Nanobody designs against the fatty acid metabolism regulator protein from Bacilli

Starting nanobody: QVKLQESGGGLVQPGESLTLSCAVSVRDFDFYIMGWYRQAPGKQREMVASILLPRLKNYLDSVKGRFTVSRDNTKNTVKLQMNSLKPEDTAIYYCNAKNLLRASDEDYWGQGTQVTVSS

Target, the fatty acid metabolism regulator protein: MRNASRKQQEKRERIILSAIAIMNREGFKYTTMEQVASEMQMTKGSLYYYFRNKQDLMFQCHELVLDQAIEDQQEAFEAEGTYEDKLRRMIHCHIDYAVNRKETFNMIIQPEQAFEKGQLPSIVEKRDDYARLFDRVVSEGIGAGEFRNSDVKIIRMILLGAMNWVQTWYRKDGLISLDELKTMYAEYLMKLLK

Co-folded model of the target and the binder:
Amino acid sequence: MRNASRKQQEKRERIILSAIAIMNREGFKYTTMEQVASEMQMTKGSLYYYFRNKQDLMFQCHELVLDQAIEDQQEAFEAEGTYEDKLRRMIHCHIDYAVNRKETFNMIIQPEQAFEKGQLPSIVEKRDDYARLFDRVVSEGIGAGEFRNSDVKIIRMILLGAMNWVQTWYRKDGLISLDELKTMYAEYLMKLLK
Amino acid sequence: QVKLQESGGGLVQPGESLTLSCAVSVRDFDFYIMGWYRQAPGKQREMVASILLPRLKNYLDSVKGRFTVSRDNTKNTVKLQMNSLKPEDTAIYYCNAKNLLRASDEDYWGQGTQVTVSS
């Protein structure tokens, strides 16, 4: 007979994917444990067997999306080109996540306010891994003579701060297309280094 | 690389049925919302059906009750069962995939398969 732990793990993953899909479509405010349970054809009580609360479910969604974002940033960094090319791709990638995965990526919220104490070490480490990719492209670009000598940590904080804030003000139905936003942000932020 | 290949189109009489199939070459097929779109001559492409999970489906109002979308994650396939076909269903039908996690992915499209319902 099939392992019950394996069956439970597969169900847990499907719940996470359903929650991500609902969040991409409806946003965080309108994503409830009741709605997730309904779409999974579960009782609300059954859903709580897998996740303690909405925060716990959101943690798992955030981790999965953040893991994918780290992988995408590594690909953007490793692809051929100048360090200016690499940073441009990484800025574009970050803005895509801030806009298209706003609720699950959500890098502006402080982990302590969003997640349980036991989850903090894992989430903080992954966010540091993500930030370190920007430190690396900046530092190596300086070393290659492509970027002017600068404080790497301060540059990274300015880059991430500016890009993270996009999720609070940008609207897809507004006057600026996503492609225009990405182009302008890459152009303006590159001036910190060129 | 995500590649989509449709099959199952053809010429049928009103009231008949067809099953469209889409074979998808991708890792992590589970991470994709799959869809069927159609484009009739002189009209814009429209969503016909979408599916993430067996009960997480959406349909165009005009096909509800007649069309059923399904997926098999072990074979990386998506199917569209089209029953009670009408001349208005005549179109090129396209398979579509959208990644749930990767924010920078464009939608992926198949080449399309022609469905013609004679009048």

The starting design sat on a mostly helical surface. In CDR3, L100 and L101 covered a hydrophobic patch around target L17, I20, A21 and L64, R102 paired with target D72 and E75, and the loop's backbone hydrogen-bonded to target N100 and R101. CDR1 met target L17, while CDR2 lay against target R14, S18, E39 and Q41.

All structures and binding effects here were computed, and none was tested experimentally. Numbering is sequential along each chain, and residues belong to the nanobody unless marked as the target's. Each design was made from the parent sequence, meaning the best one so far.

1. L52→F/N99→E/L100→F/A103→S. In CDR2, L52 had grazed target L17 and A21. In CDR3, the N99 backbone had bonded to target R101, L100 had covered target L17, I20 and A21, and A103 had rested on target D96 and Y97. Modelled in complex with the target, the variant was seemingly a much weaker binder. No reliable binding position emerged. Two added rings may have crowded one patch, though no mutation was isolated.

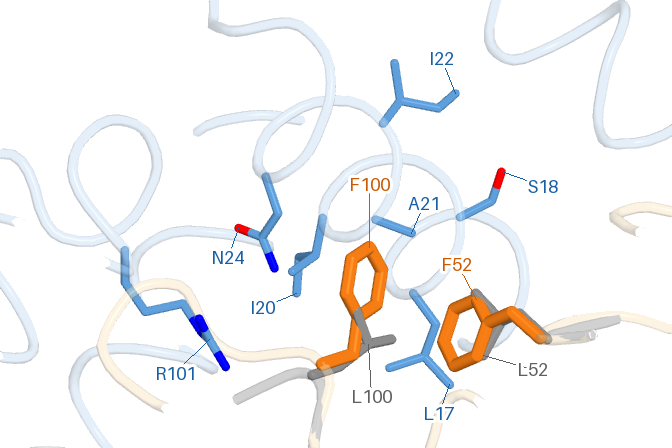
L100→F and L52→F overlaid on the parent's pose, with old side chains gray, new ones orange and target residues, including L17, I20 and A21, blue. Each close-up shows one of several predicted models, with close polar atoms joined by dashes; the text counts only contacts that most of the models share.

2. F31→L/L52→F/L100→F/A103→S. Three of those mutations returned, joined by one at F31, which had leaned on target L17. By the model's reckoning, this was a far weaker binder than the parent sequence. Its placement was again uncertain. Keeping N99 was not enough to preserve the interface, which cast suspicion on the shared mutations without clearing F31→L.

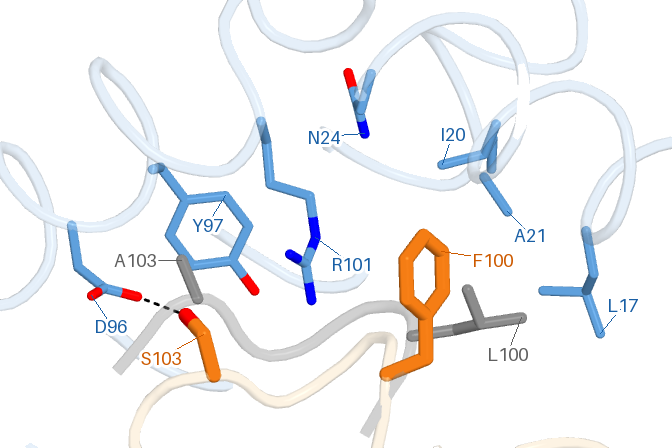
L100→F and A103→S with target L17, I20, A21, D96 and Y97.

3. N99→H/A103→G. N99 had reached target R101 through its backbone, and A103 had combined packing against target D96 and Y97 with a backbone bond to target N100. Introducing the pair gave an improvement in predicted binding, and this became the parent sequence. H99 kept the backbone bond and added contact with target Q68. G103 gave up the packing but hydrogen-bonded to both target Y97 and N100, while R102 lost its salt bridge to target E75. Histidine's ring may have supplied useful surface, or glycine may have let the backbone settle closer.

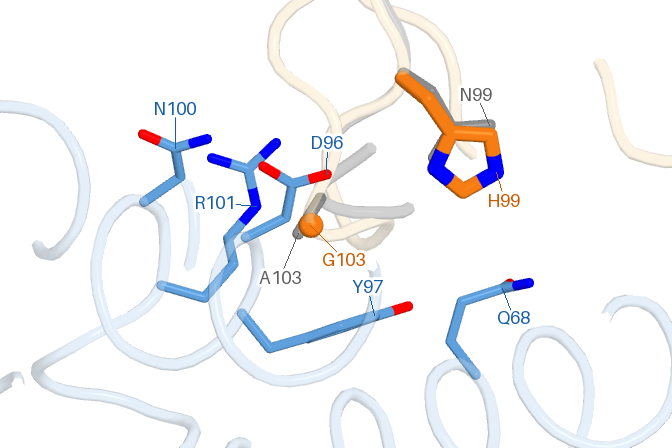
N99→H and A103→G with target Q68, D96, Y97, N100 and R101.

4. F31→Y. This added a hydroxyl to the CDR1 ring that lay against target L17. Per the calculation, the mutation appeared to compromise binding severely. The nanobody could not be placed with confidence, so no contacts explained the drop. A hydroxyl can be costly to bury without a partner, but any such cost would depend on the ring's surroundings in this particular parent.

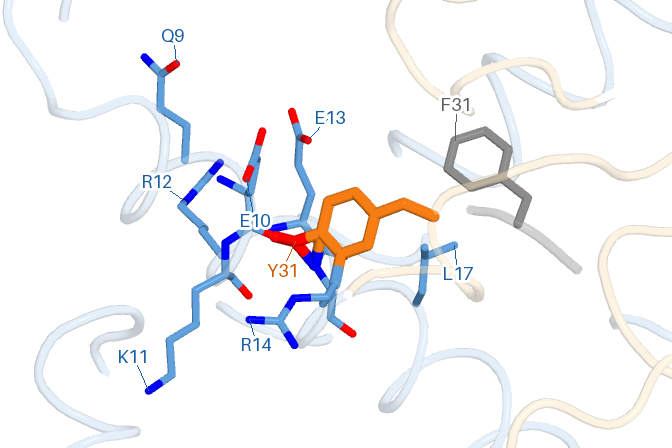
F31→Y with target E13, R14 and L17.

5. L53→Y/R55→L/H99→Q/R102→N. L53 had touched target R14 and M40, and R55 had lain on target Q41, near target K11. H99 and R102 had both contacted target Q68, with R102 also pairing with target D72. When these mutations entered the parent sequence, predicted binding was greatly weakened. The modelled complex was too uncertain to interpret. Short, neutral asparagine could not have replaced arginine's salt bridge, one plausible cause among several.

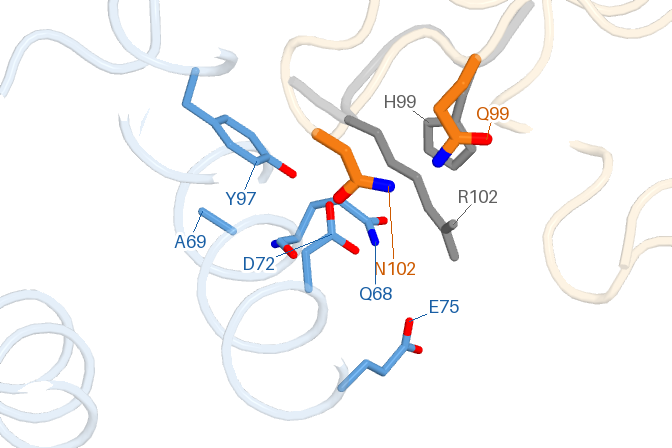
R102→N and H99→Q overlaid on the parent's pose, with target Q68, D72 and E75.

6. L52→K/R55→G. Both lay in CDR2, where L52 had sat against target L17 and R55 against target Q41. Modelled with the target, this design seemed a far poorer binder. It had no dependable pose. Lysine may have put a charge on a hydrophobic contact, and glycine may have loosened the loop while removing the side chain's packing.

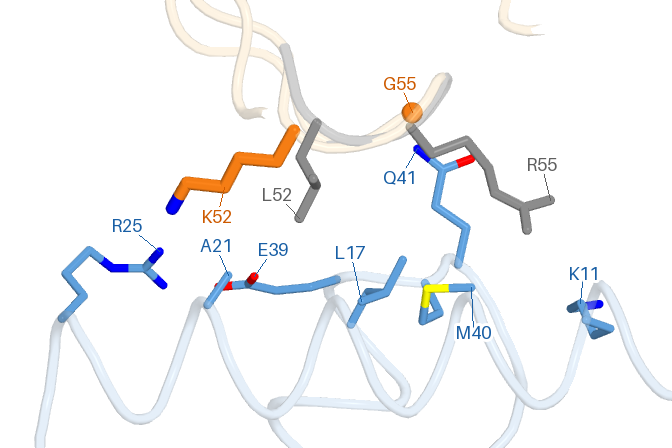
L52→K and R55→G overlaid on the parent's pose, with target K11, L17, M40 and Q41.

7. L52→F/L100→N. The two leucines had shared target L17, and L100 had also covered target I20 and A21, with backbone bonds to target N24 and R101. As the model judged it, the variant bound much more weakly than the parent sequence. Its position was unresolved. Polar asparagine was probably a poor cover for this nonpolar patch, although the larger residue at 52 could also have contributed.

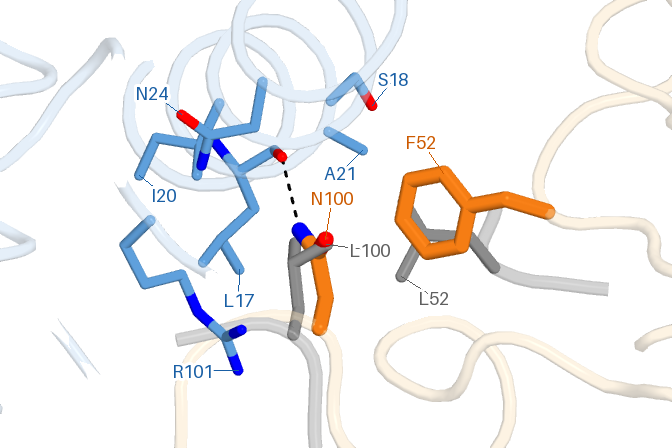
L100→N and L52→F with target L17, I20, A21 and N24.

8. L53→V. This shortened the CDR2 side chain that had rested on target R14 and M40. Making the mutation gave no real shift in predicted binding, and the parent sequence was kept. V53 touched the same two residues, while R55 gained contact with target M40 and a hydrogen bond to the backbone of target Q41. The smaller aliphatic group apparently did much the same job.

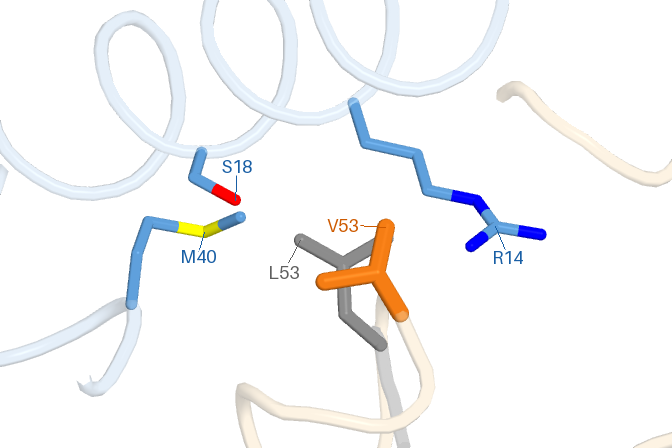
L53→V with target R14, S18 and M40.

9. L101→Y. In CDR3, L101 had nestled among target I20, L64 and Q68, its backbone bonded to target R101. According to the prediction, the mutation appeared to damage binding badly. No trustworthy arrangement of the complex was found. As a lone mutation, it suggested that a space suited to leucine could not take a longer, rigid ring with a polar tip.

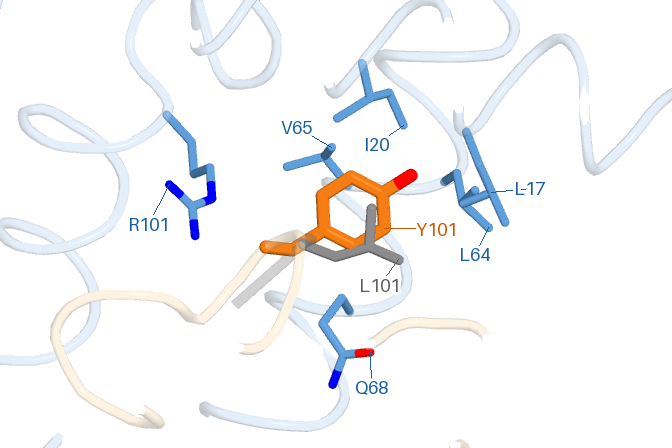
L101→Y overlaid on the parent's pose, with target I20, L64, V65 and Q68.

10. F31→D/L53→R/L100→M/R102→N. F31 and L100 had contacted the patch around target L17, L53 had met target R14 and M40, and R102 had paired with target D72. With these in the parent sequence, computed binding was sharply reduced. The new contacts could not be determined. An acid beside target L17, a positive charge beside target R14 and the loss of a salt bridge were all possible causes, and methionine's own effect remained unknown.

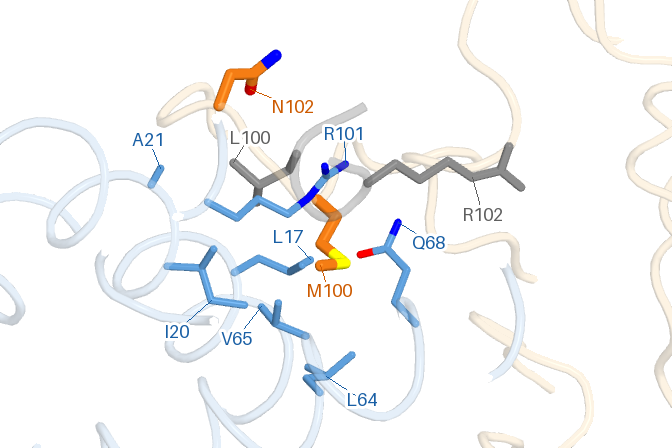
L100→M and R102→N with target L17, I20, A21 and Q68.

11. R55→E. This reversed the charge of a CDR2 residue that had lain on target Q41, close to the likewise positive target K11. In the modelled complex, the variant was seemingly a much stronger binder, and it became the parent sequence. E55 packed against target M40 and Q41, and the like-charge pairing was gone. Relief of repulsion was the likely reason, since target K11 and R14 made this edge of the site better suited to an acid.

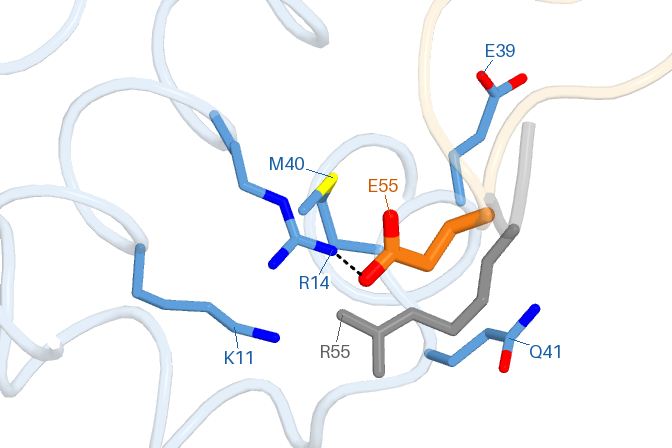
R55→E with target K11, R14, M40 and Q41.

12. L100→Y. The CDR3 leucine had spanned target L17, I20 and A21, with backbone bonds to target N24 and R101. By the model's estimate, this was a far weaker binder than the parent sequence. Y100 still reached target I20, A21 and R101 but lost target L17 and N24. L52 also came away from target L17, although L53 picked it up, and D105 lost its salt bridge to target R101. The bulky ring seemed to have disturbed the fit well beyond its own position.

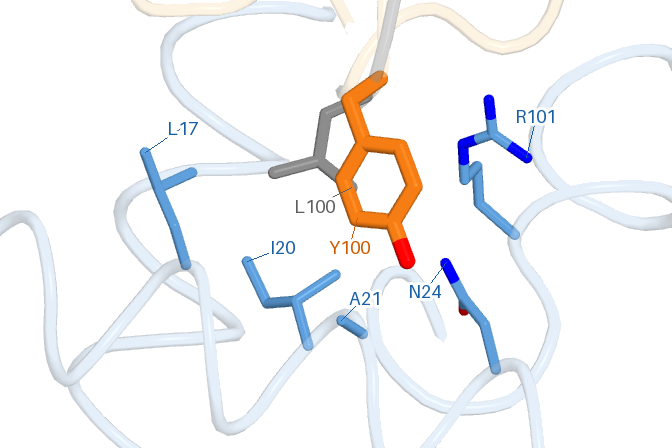
L100→Y with target L17, I20, A21, N24 and R101.

13. L53→I/R102→P. L53 had touched target R14, S18 and M40. R102 had lain along target Q68, paired with target D72 and bonded through its backbone to target R101. Introducing both brought a steep decline in predicted binding. No convincing pose remained. Proline was the likelier cause, since it lacks both the charge and a backbone NH, and position 53 had earlier tolerated valine, which branches like isoleucine.

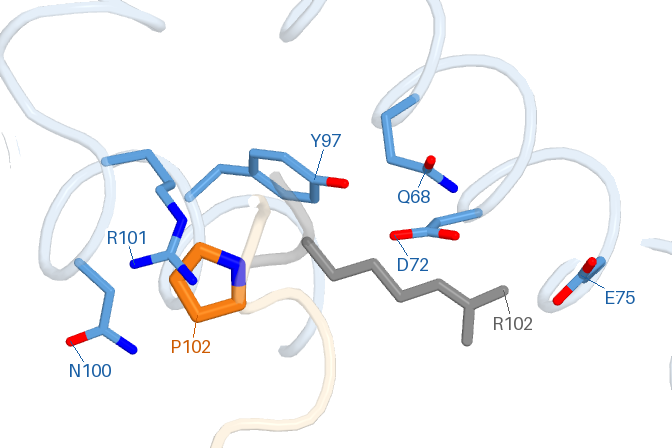
R102→P overlaid on the parent's pose, with target Q68, D72 and R101.

14. L56→P/S104→R. In CDR2, L56 had rested on target S18 and E39, while S104 in CDR3 had only brushed target D96, N100 and R101. Per the model, the pair appeared to compromise binding. R104 stayed just as peripheral, and P56 kept only target E39. L52 and P54 gained contact with target S18 and R14 respectively, but L53 and E55 lost target M40, and L100 lost target I20. Proline may have reshaped CDR2, though arginine's part could not be excluded.

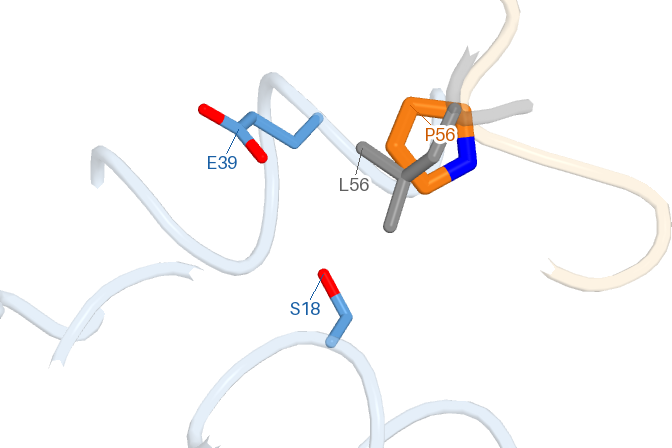
L56→P with target S18 and E39.

15. L52→N/L56→F. L52 had leaned on target L17, and L56 on target S18 and E39. When both were changed in the parent sequence, expected binding was heavily weakened. The model did not settle on a placement. Asparagine may have given up hydrophobic contact, or phenylalanine may have been too large for its seat.

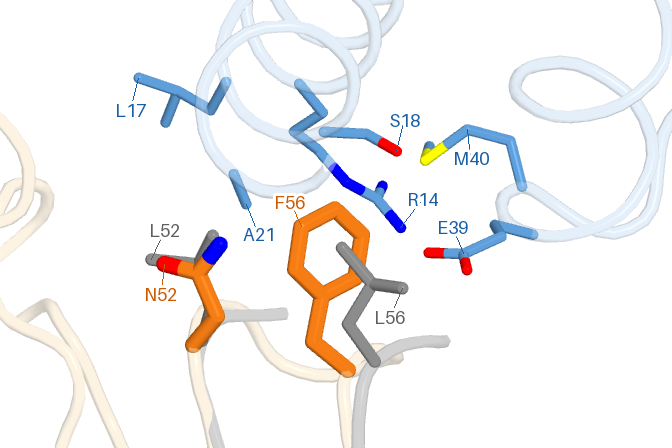
L56→F and L52→N overlaid on the parent's pose, with target L17, S18 and E39.

16. D30→S/F31→Y/L53→V/D107→Q. In CDR1, D30 had skimmed target L17, and F31 had contacted target L17 and L64. L53 had met target R14, S18 and M40, while D107 in CDR3 had no lasting contact. Modelled on the target, the variant was seemingly a stronger binder, and it became the parent sequence. S30 and Q107 stayed marginal, Y31 kept only target L17, and V53 only target R14. E55 traded packing on target Q41 for a backbone bond to it, while L100 and L101 lost backbone bonds to target N24 and R101 respectively. These contacts did not readily explain the gain. F31→Y had been strongly disfavored alone and L53→V neutral, so removing two acids, or the presence of E55, may have changed what the interface accepted.

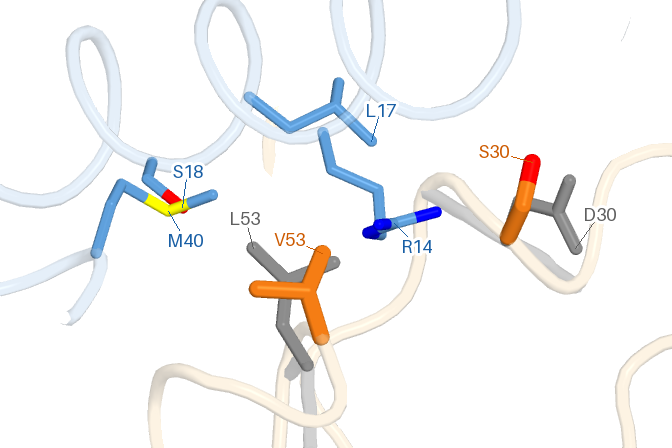
L53→V and D30→S with target R14, L17, S18 and M40.

Design 16 was the best overall, predicted to bind far better than the start. It carried D30→S/F31→Y/L53→V/R55→E/N99→H/A103→G/D107→Q.

Final sequence: QVKLQESGGGLVQPGESLTLSCAVSVRDFSYYIMGWYRQAPGKQREMVASILVPELKNYLDSVKGRFTVSRDNTKNTVKLQMNSLKPEDTAIYYCNAKHLLRGSDEQYWGQGTQVTVSS

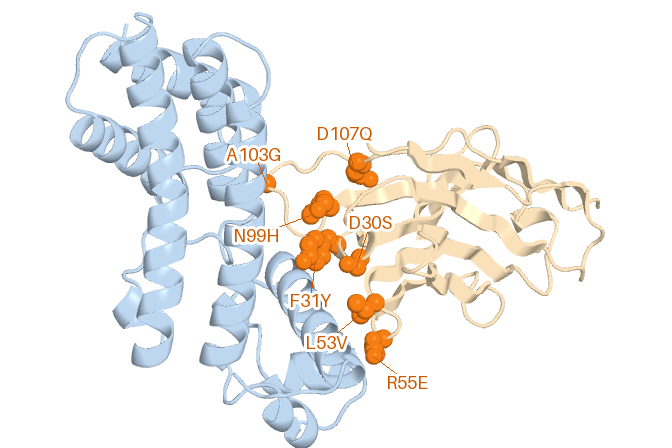
The whole final complex, with the target pale blue, the nanobody pale orange and side chains that differ from the start as orange spheres.

In the confidently modelled final interface, CDR3 held the center. The predictions favored leucines at 100 and 101 over target L17, I20, A21 and L64, and arginine at 102 against target D72, although R102 was never changed alone. They favored H99 and G103 as a pair, in a loop whose backbone bonded to target N100 and R101. In CDR2 they favored modest aliphatic residues at 52, 53 and 56 and, most clearly, glutamate over arginine at 55, where E55 ultimately formed a salt bridge with target R14. Further salt bridges joined R27 to target E71 and D105 to target R101 and K172. Position 31 kept an aromatic ring on target L17, with tyrosine accepted only alongside other changes.

The clearest things to avoid, by these predictions, were tyrosine at 100 or 101 and a positive charge near target K11. Combined mutations also argued, less directly, against polar or bulky residues at 52 and proline at 56 or 102.